Q: A tryptophan facing two of the binder's helices stands out at this site on the LexA-binding, inner membrane-associated hydrolase from Actinomycetes.

The target is: MLADPTSAHAATFAAVFVALYAAHQVADHWIQTQHQADCKGQPGWAGRLACAAHVATYTGTAVLALVFLIAGTGLRLDPWGVAVGLGISAVTHYIADRRTPLRWIAERTGSAAFYRLGTPRPGRDDNPSLGTGAYALDQSWHVGWLFIAALFCAV

The starting 75-residue minibinder is: GEAEKAREKKKKELKEQLEKLKKFIKAIKIIIEFVKAMPGLTDDTKALIVAFLKTLKKALKKGKKIVKIIIKILN

Computed backbone of the complex, before any changes:
Amino acid sequence: MLADPTSAHAATFAAVFVALYAAHQVADHWIQTQHQADCKGQPGWAGRLACAAHVATYTGTAVLALVFLIAGTGLRLDPWGVAVGLGISAVTHYIADRRTPLRWIAERTGSAAFYRLGTPRPGRDDNPSLGTGAYALDQSWHVGWLFIAALFCAV
Amino acid sequence: GEAEKAREKKKKELKEQLEKLKKFIKAIKIIIEFVKAMPGLTDDTKALIVAFLKTLKKALKKGKKIVKIIIKILN
């Protein structure tokens, strides 16, 4: 029996993190349109709107996943903790999808070479972005902030 | 008796919620400063994100105020 309050918080954290991780995968790889993916890092209002639209559908997918989690398990979540956690997730997702901040961070943390791994040669499409260090750093950033978001949901 | 015990239990729960809201507001303040200090973001992007976070902080402060009022009513 998991009657210990500490075990209940840990179980809540784990359930929320799994739901948010699944929502992230669906939103980024199934719901995100090719236009959003192509435009969201561009300067100007086209890029801002594409990024915002993706972050909105990402956040909506996360909310839906949490609704199904609650309905399916009876788990209780503090709505303020959810709002803070998802707000932080939305902000950090927007930051990464604007591209430049992750490159800057990689350069300052000694990960510049890793960031550049697999970068296609100029004028060629000879390595898909999924095989690059930039993609790996992007995904690890998102998952790391989902961990933080789940902590706030489980408070 | 029974009514007094129920009132005291509710006050304790509300005081715990008040402490959570204070922590959430503090966390949002920290994130705002992180965004302001983050290099690689344009001023327009920083302004958009900070405005969103300030709106969330305002909502949290409203929730904190309501909880304080309910605690006073139960005193």

How do they meet?

A: That tryptophan, target W80, lies against binder helices 1 and 2, while the loop joining them reaches target I95, P101 and W104. All structures and outcomes here are computed, not measured.

Q: What does mutating the binder from A to I at position 59 do?

A: Predicted affinity decreases. In helix 2, A59 rests against target W80. A branched side chain may crowd that ring, but the candidate has no reliable pose to confirm it.

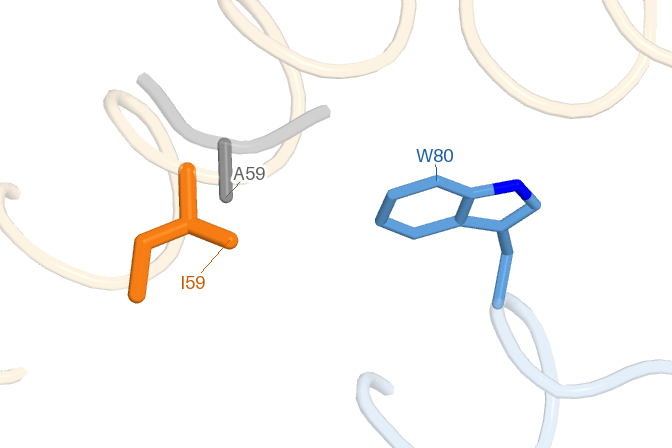
A to I at position 59 beside target W80, with the old side chain gray, the new one orange and target residues blue. Here and below, any dashes link polar atoms that lie close in one sampled model; some don't hold up in repeat predictions, and the text doesn't count them.

Q: What about L to Y at position 53 with L to R at position 60?

A: The calculation strongly disfavors the pair. These helix 2 leucines cover nonpolar surface, L53 on target V91 and L60 on target W80 and V84. Polar groups may suit it poorly, though the pose is uncertain and neither mutation can be blamed alone.

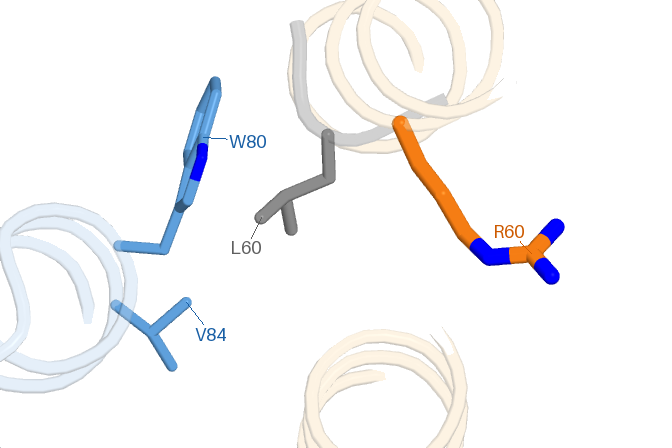
L to R at position 60, overlaid on the earlier pose with target W80 and V84.

Q: And L to Y at position 60 alone?

A: Computed binding goes down sharply. No dependable pose emerges, but tyrosine may be too bulky or polar for leucine's place against target W80 and V84.

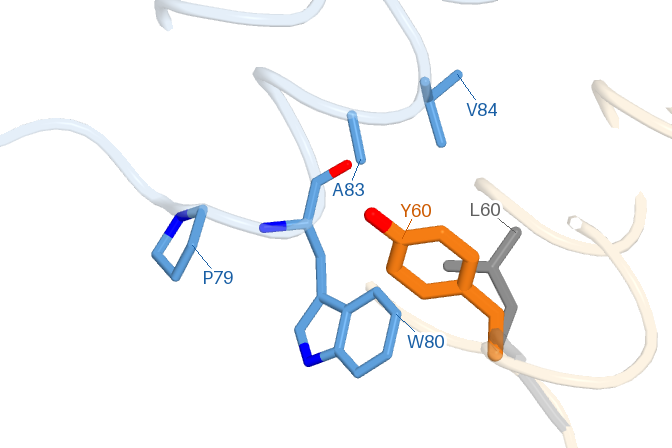
L to Y at position 60, overlaid on the earlier pose with target P79, W80, A83 and V84.

Q: How does T to D at position 42 fare?

A: Predicted affinity increases, making this candidate the running best. The loop threonine has no lasting partner, whereas aspartate forms salt bridges with target R48 and R98. That pairing may settle the neighborhood, since binder M38 also gains target P101, binder L48 gains target W45, and the binder's G40 backbone hydrogen-bonds to target T100.

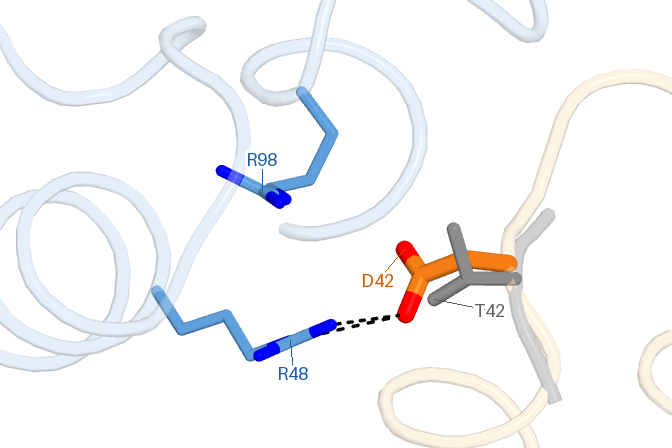
T to D at position 42, with target R48 and R98.

Q: What of F to W at position 24 plus P to F at position 39?

A: The modelled interaction gets much weaker. In helix 1, F24 nestles among target W80, G81, V84, F152 and V155, while loop residue P39 touches target W104. Tryptophan might overfill the pocket, but the pose is unreliable and the two effects are not separated here.

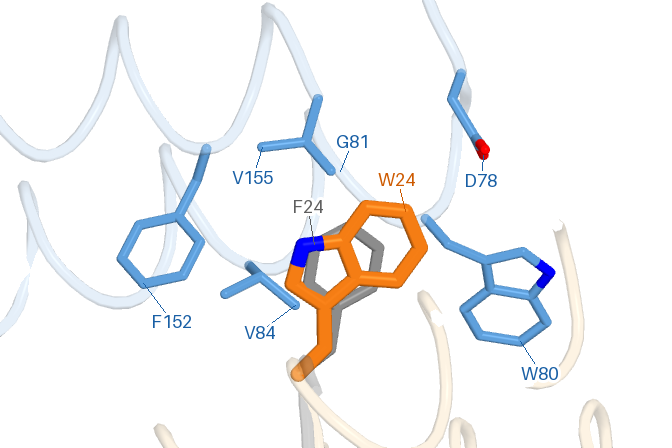
F to W at position 24, among target W80, G81, V84, F152 and V155.

Q: And L to V at position 60?

A: Computed binding holds level, so leucine stays. Valine keeps target W80 but gives up V84, and binder A59 loses target W80. A smaller aliphatic group apparently suffices.

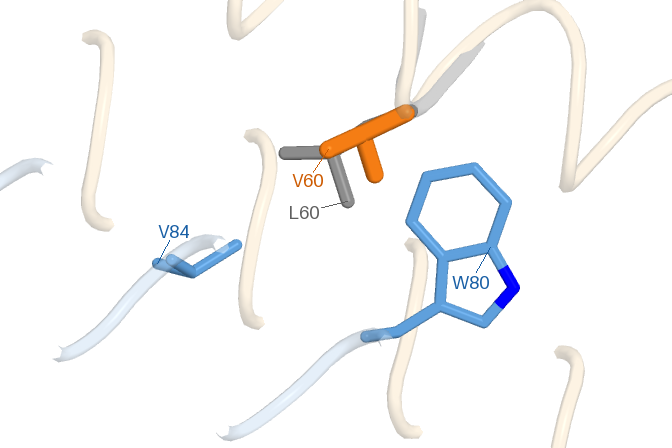
L to V at position 60, with target W80 and V84.

Q: What happens with F to M at position 24?

A: Predicted affinity decreases greatly. Methionine touches the same target residues, but binder K20 loses its hydrogen bond to the target's V155 backbone, and binder L48 leaves target W45. In this design, the rigid ring may help hold other contacts in place.

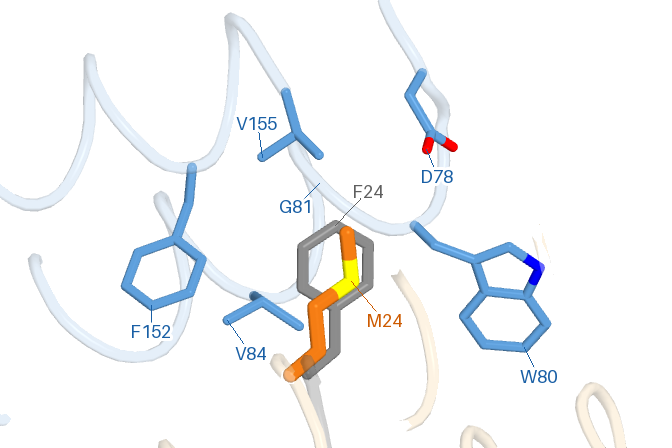
F to M at position 24, among target W80, V84, F152 and V155.

Q: And K to N at position 20?

A: This mutation is heavily disfavored by the calculation. From helix 1, K20 makes a salt bridge with target D78 and a hydrogen bond to the target's V155 backbone. Shorter, neutral asparagine probably cannot serve both partners, although its placement is uncertain.

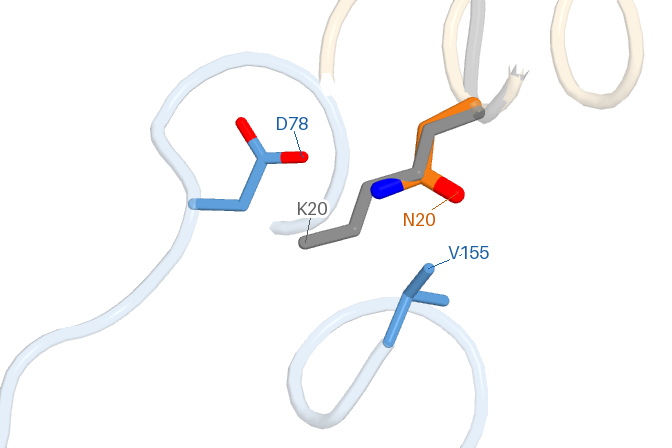
K to N at position 20, with target D78 and V155.

Q: How about L to F at position 53?

A: Computed binding goes down steeply. The ring keeps target V91 and adds G87, but contacts shift along helix 2: binder F52 loses target V91, binder L48 loses target W45, and binder L56 replaces L60 on target V84. The ring may fit at its neighbors' expense here.

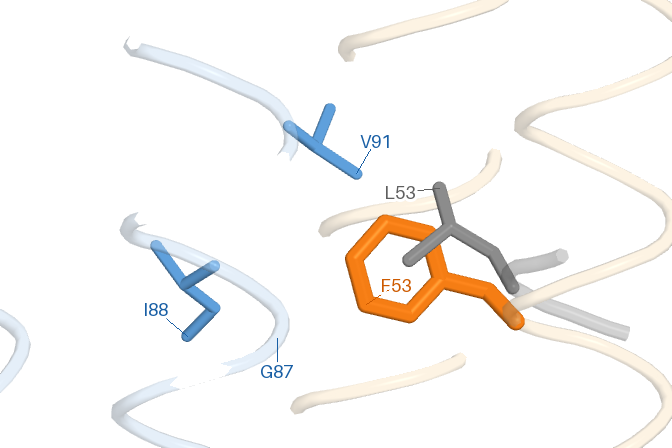
L to F at position 53, with target G87, I88 and V91.

Q: What does F to Y at position 34 do?

A: It makes the modelled interaction far weaker. In helix 1, F34 lies against target W141 and W145, while tyrosine keeps no stable contact, perhaps because its hydroxyl is costly to bury. The binder's loop also loses contacts, including the bridge from D42 to target R48, though binder L48 and I49 gain some packing.

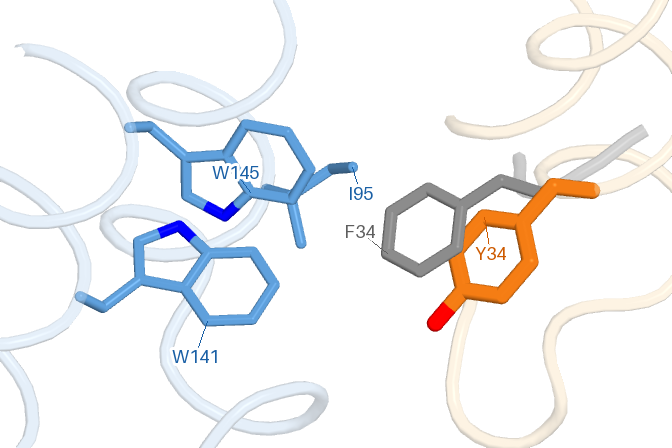
F to Y at position 34, with target I95, W141 and W145.

Q: And D to E at position 44?

A: Predicted affinity is about the same, and aspartate stays. Either acid pairs with target R48 from helix 2, and glutamate's extra reach to target W45 brings no evident benefit.

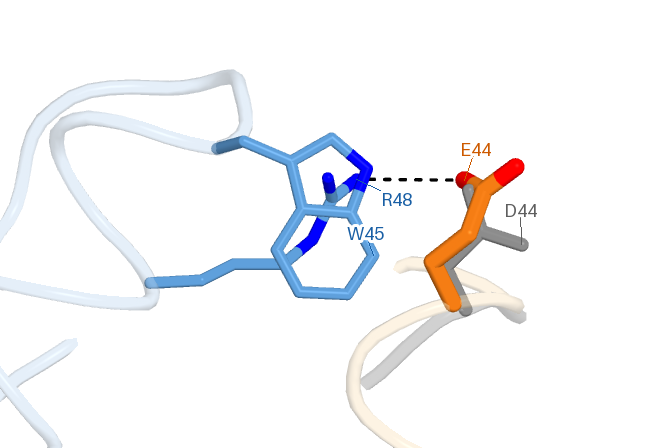
D to E at position 44, with target W45 and R48.

Q: What about I to M at position 31?

A: The calculation favors it, and it joins the running best. Both side chains reach from helix 1 to target I88 and W145, and binder L48 loses target W45, so the contacts do not explain the gain. Unbranched methionine may simply fit more comfortably.

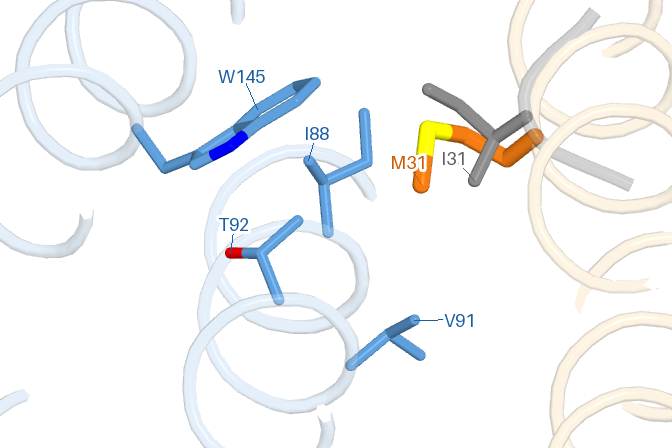
I to M at position 31, with target I88, V91, T92 and W145.

Q: And T to D at position 45 with I to L at position 49?

A: Computed binding goes up, and both helix 2 mutations carry forward. T45 hydrogen-bonds to target R48, whereas D45 forms salt bridges with target R48 and R98 and a hydrogen bond to target Y94. L49 keeps target V91 and Y94 and adds I95, while binder D42 gives up target R98. Charge pairing, packing or both could be responsible.

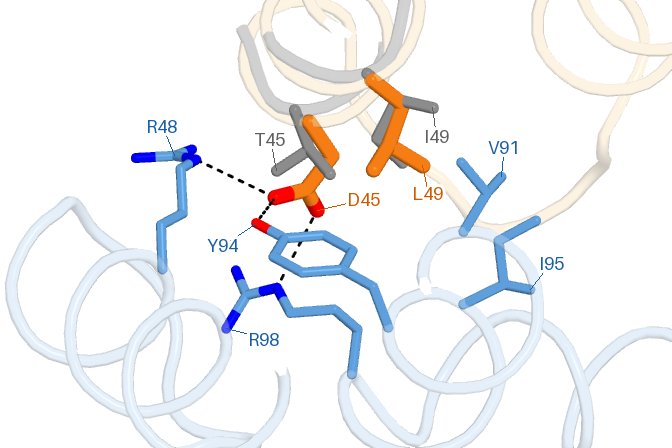
T to D at position 45 and I to L at position 49, with target R48, V91, Y94, I95 and R98.

Q: What if F to M at position 24 comes with D to L at position 44?

A: The modelled interaction is essentially unchanged, and neither is kept. M24 loses target F152, L44 touches target R48 without a salt bridge, and binder K20 loses its polar links. The contacts leave unclear why methionine is tolerated now; L44 or the intervening mutations may compensate.

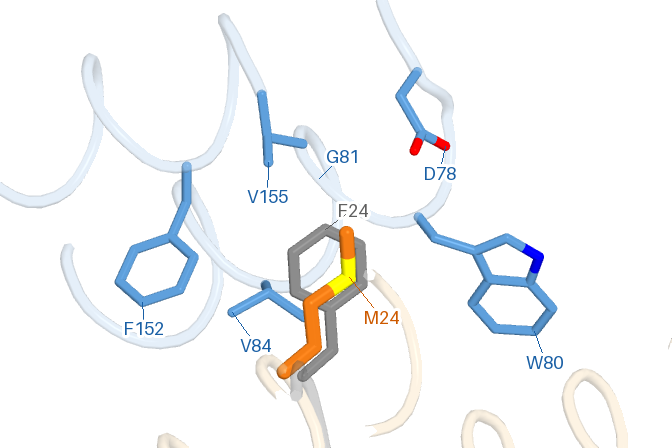
F to M at position 24, with target D78, W80, F152 and V155.

Q: How does L to W at position 53 fare?

A: Predicted affinity barely moves, so leucine remains. Tryptophan adds target G87 and I88 to V91, while binder L56 replaces L60 on target V84. Size alone therefore seems not to explain phenylalanine's result, though the running best has changed since.

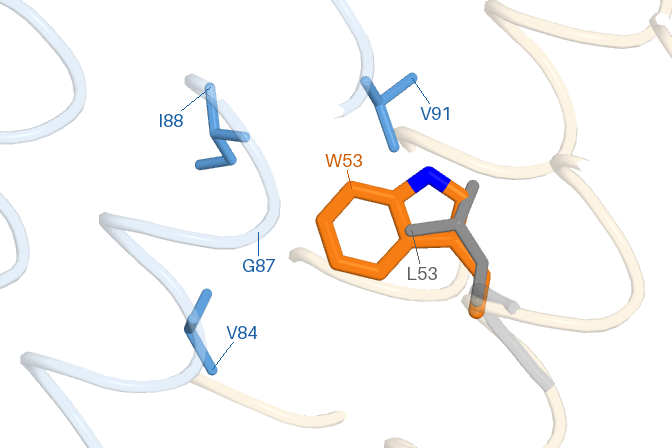
L to W at position 53, with target V84, G87, I88 and V91.

Q: And P to F at position 39 alone?

A: The calculation shows no real preference, and proline stays. Phenylalanine keeps target W104 and adds R108. This points to binder W24 as the likelier problem in the earlier pair, albeit in a different background.

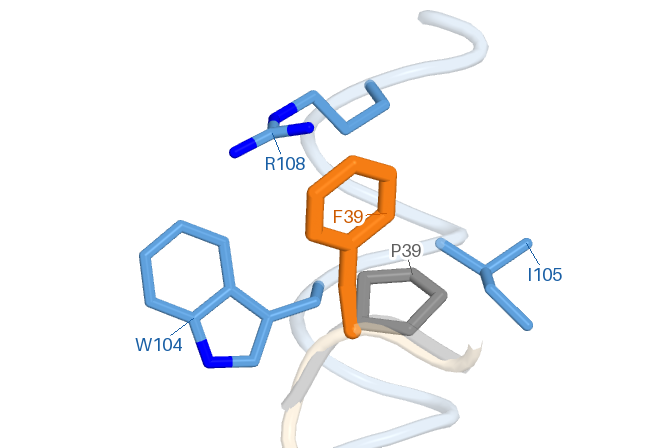
P to F at position 39, with target W104, I105 and R108.

Q: What about E to K at position 8?

A: Computed binding stays about level, and the mutation is not kept. Neither side chain at this helix 1 position steadily touches the target, which probably explains why reversing the charge matters little.

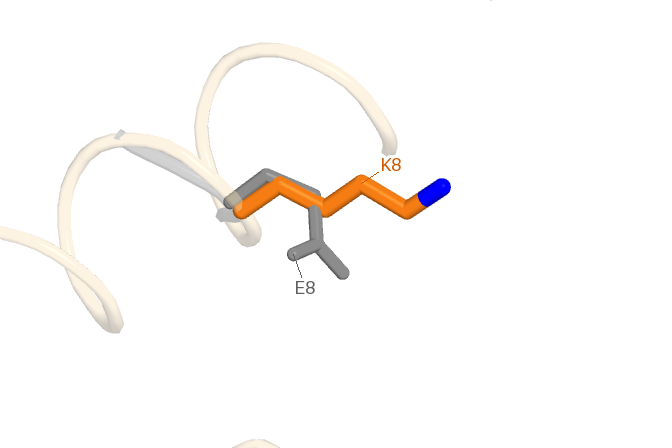
E to K at position 8, with no target residue near enough to draw.

Q: Which candidate is best overall?

A: The one carrying M31, D42, D45 and L49. Its predicted affinity is far above the start's, and its interface is modelled with confidence.

Its sequence is: GEAEKAREKKKKELKEQLEKLKKFIKAIKIMIEFVKAMPGLDDDDKALLVAFLKTLKKALKKGKKIVKIIIKILN

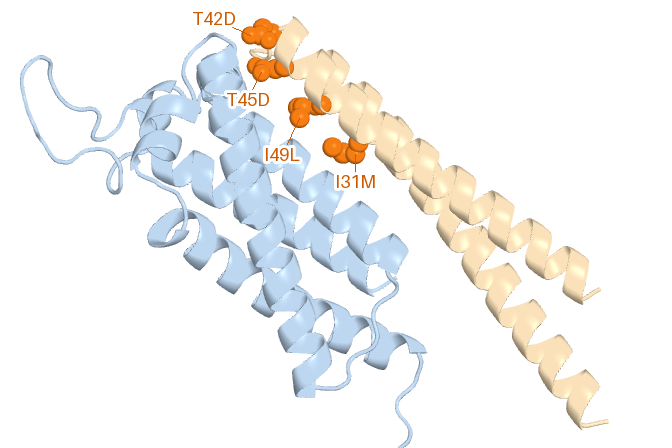
The whole final complex, with the target pale blue, the binder pale orange and side chains that differ from the start as orange spheres.

Q: What does this target want from a binder?

A: The predictions favor a nonpolar face with charged partners at its ends. At one end, binder aspartates at 42 and 45 meet the target's R48 and R98 patch, although D45 is assessed only alongside L49. At the other, binder K20 reaches target D78 and the V155 backbone.

Between them, they favor binder F24 near target W80 and F152, binder M31 and F34 by target W145, and aliphatic side chains at binder positions 49, 53 and 60. Binder positions 8, 39 and 44 tolerate the replacements tried.

They argue against isoleucine at 59, tyrosine at 34 or 60, and asparagine at 20. Replacing binder F24 or L53 is risky, with computed binding ranging from unchanged to far weaker.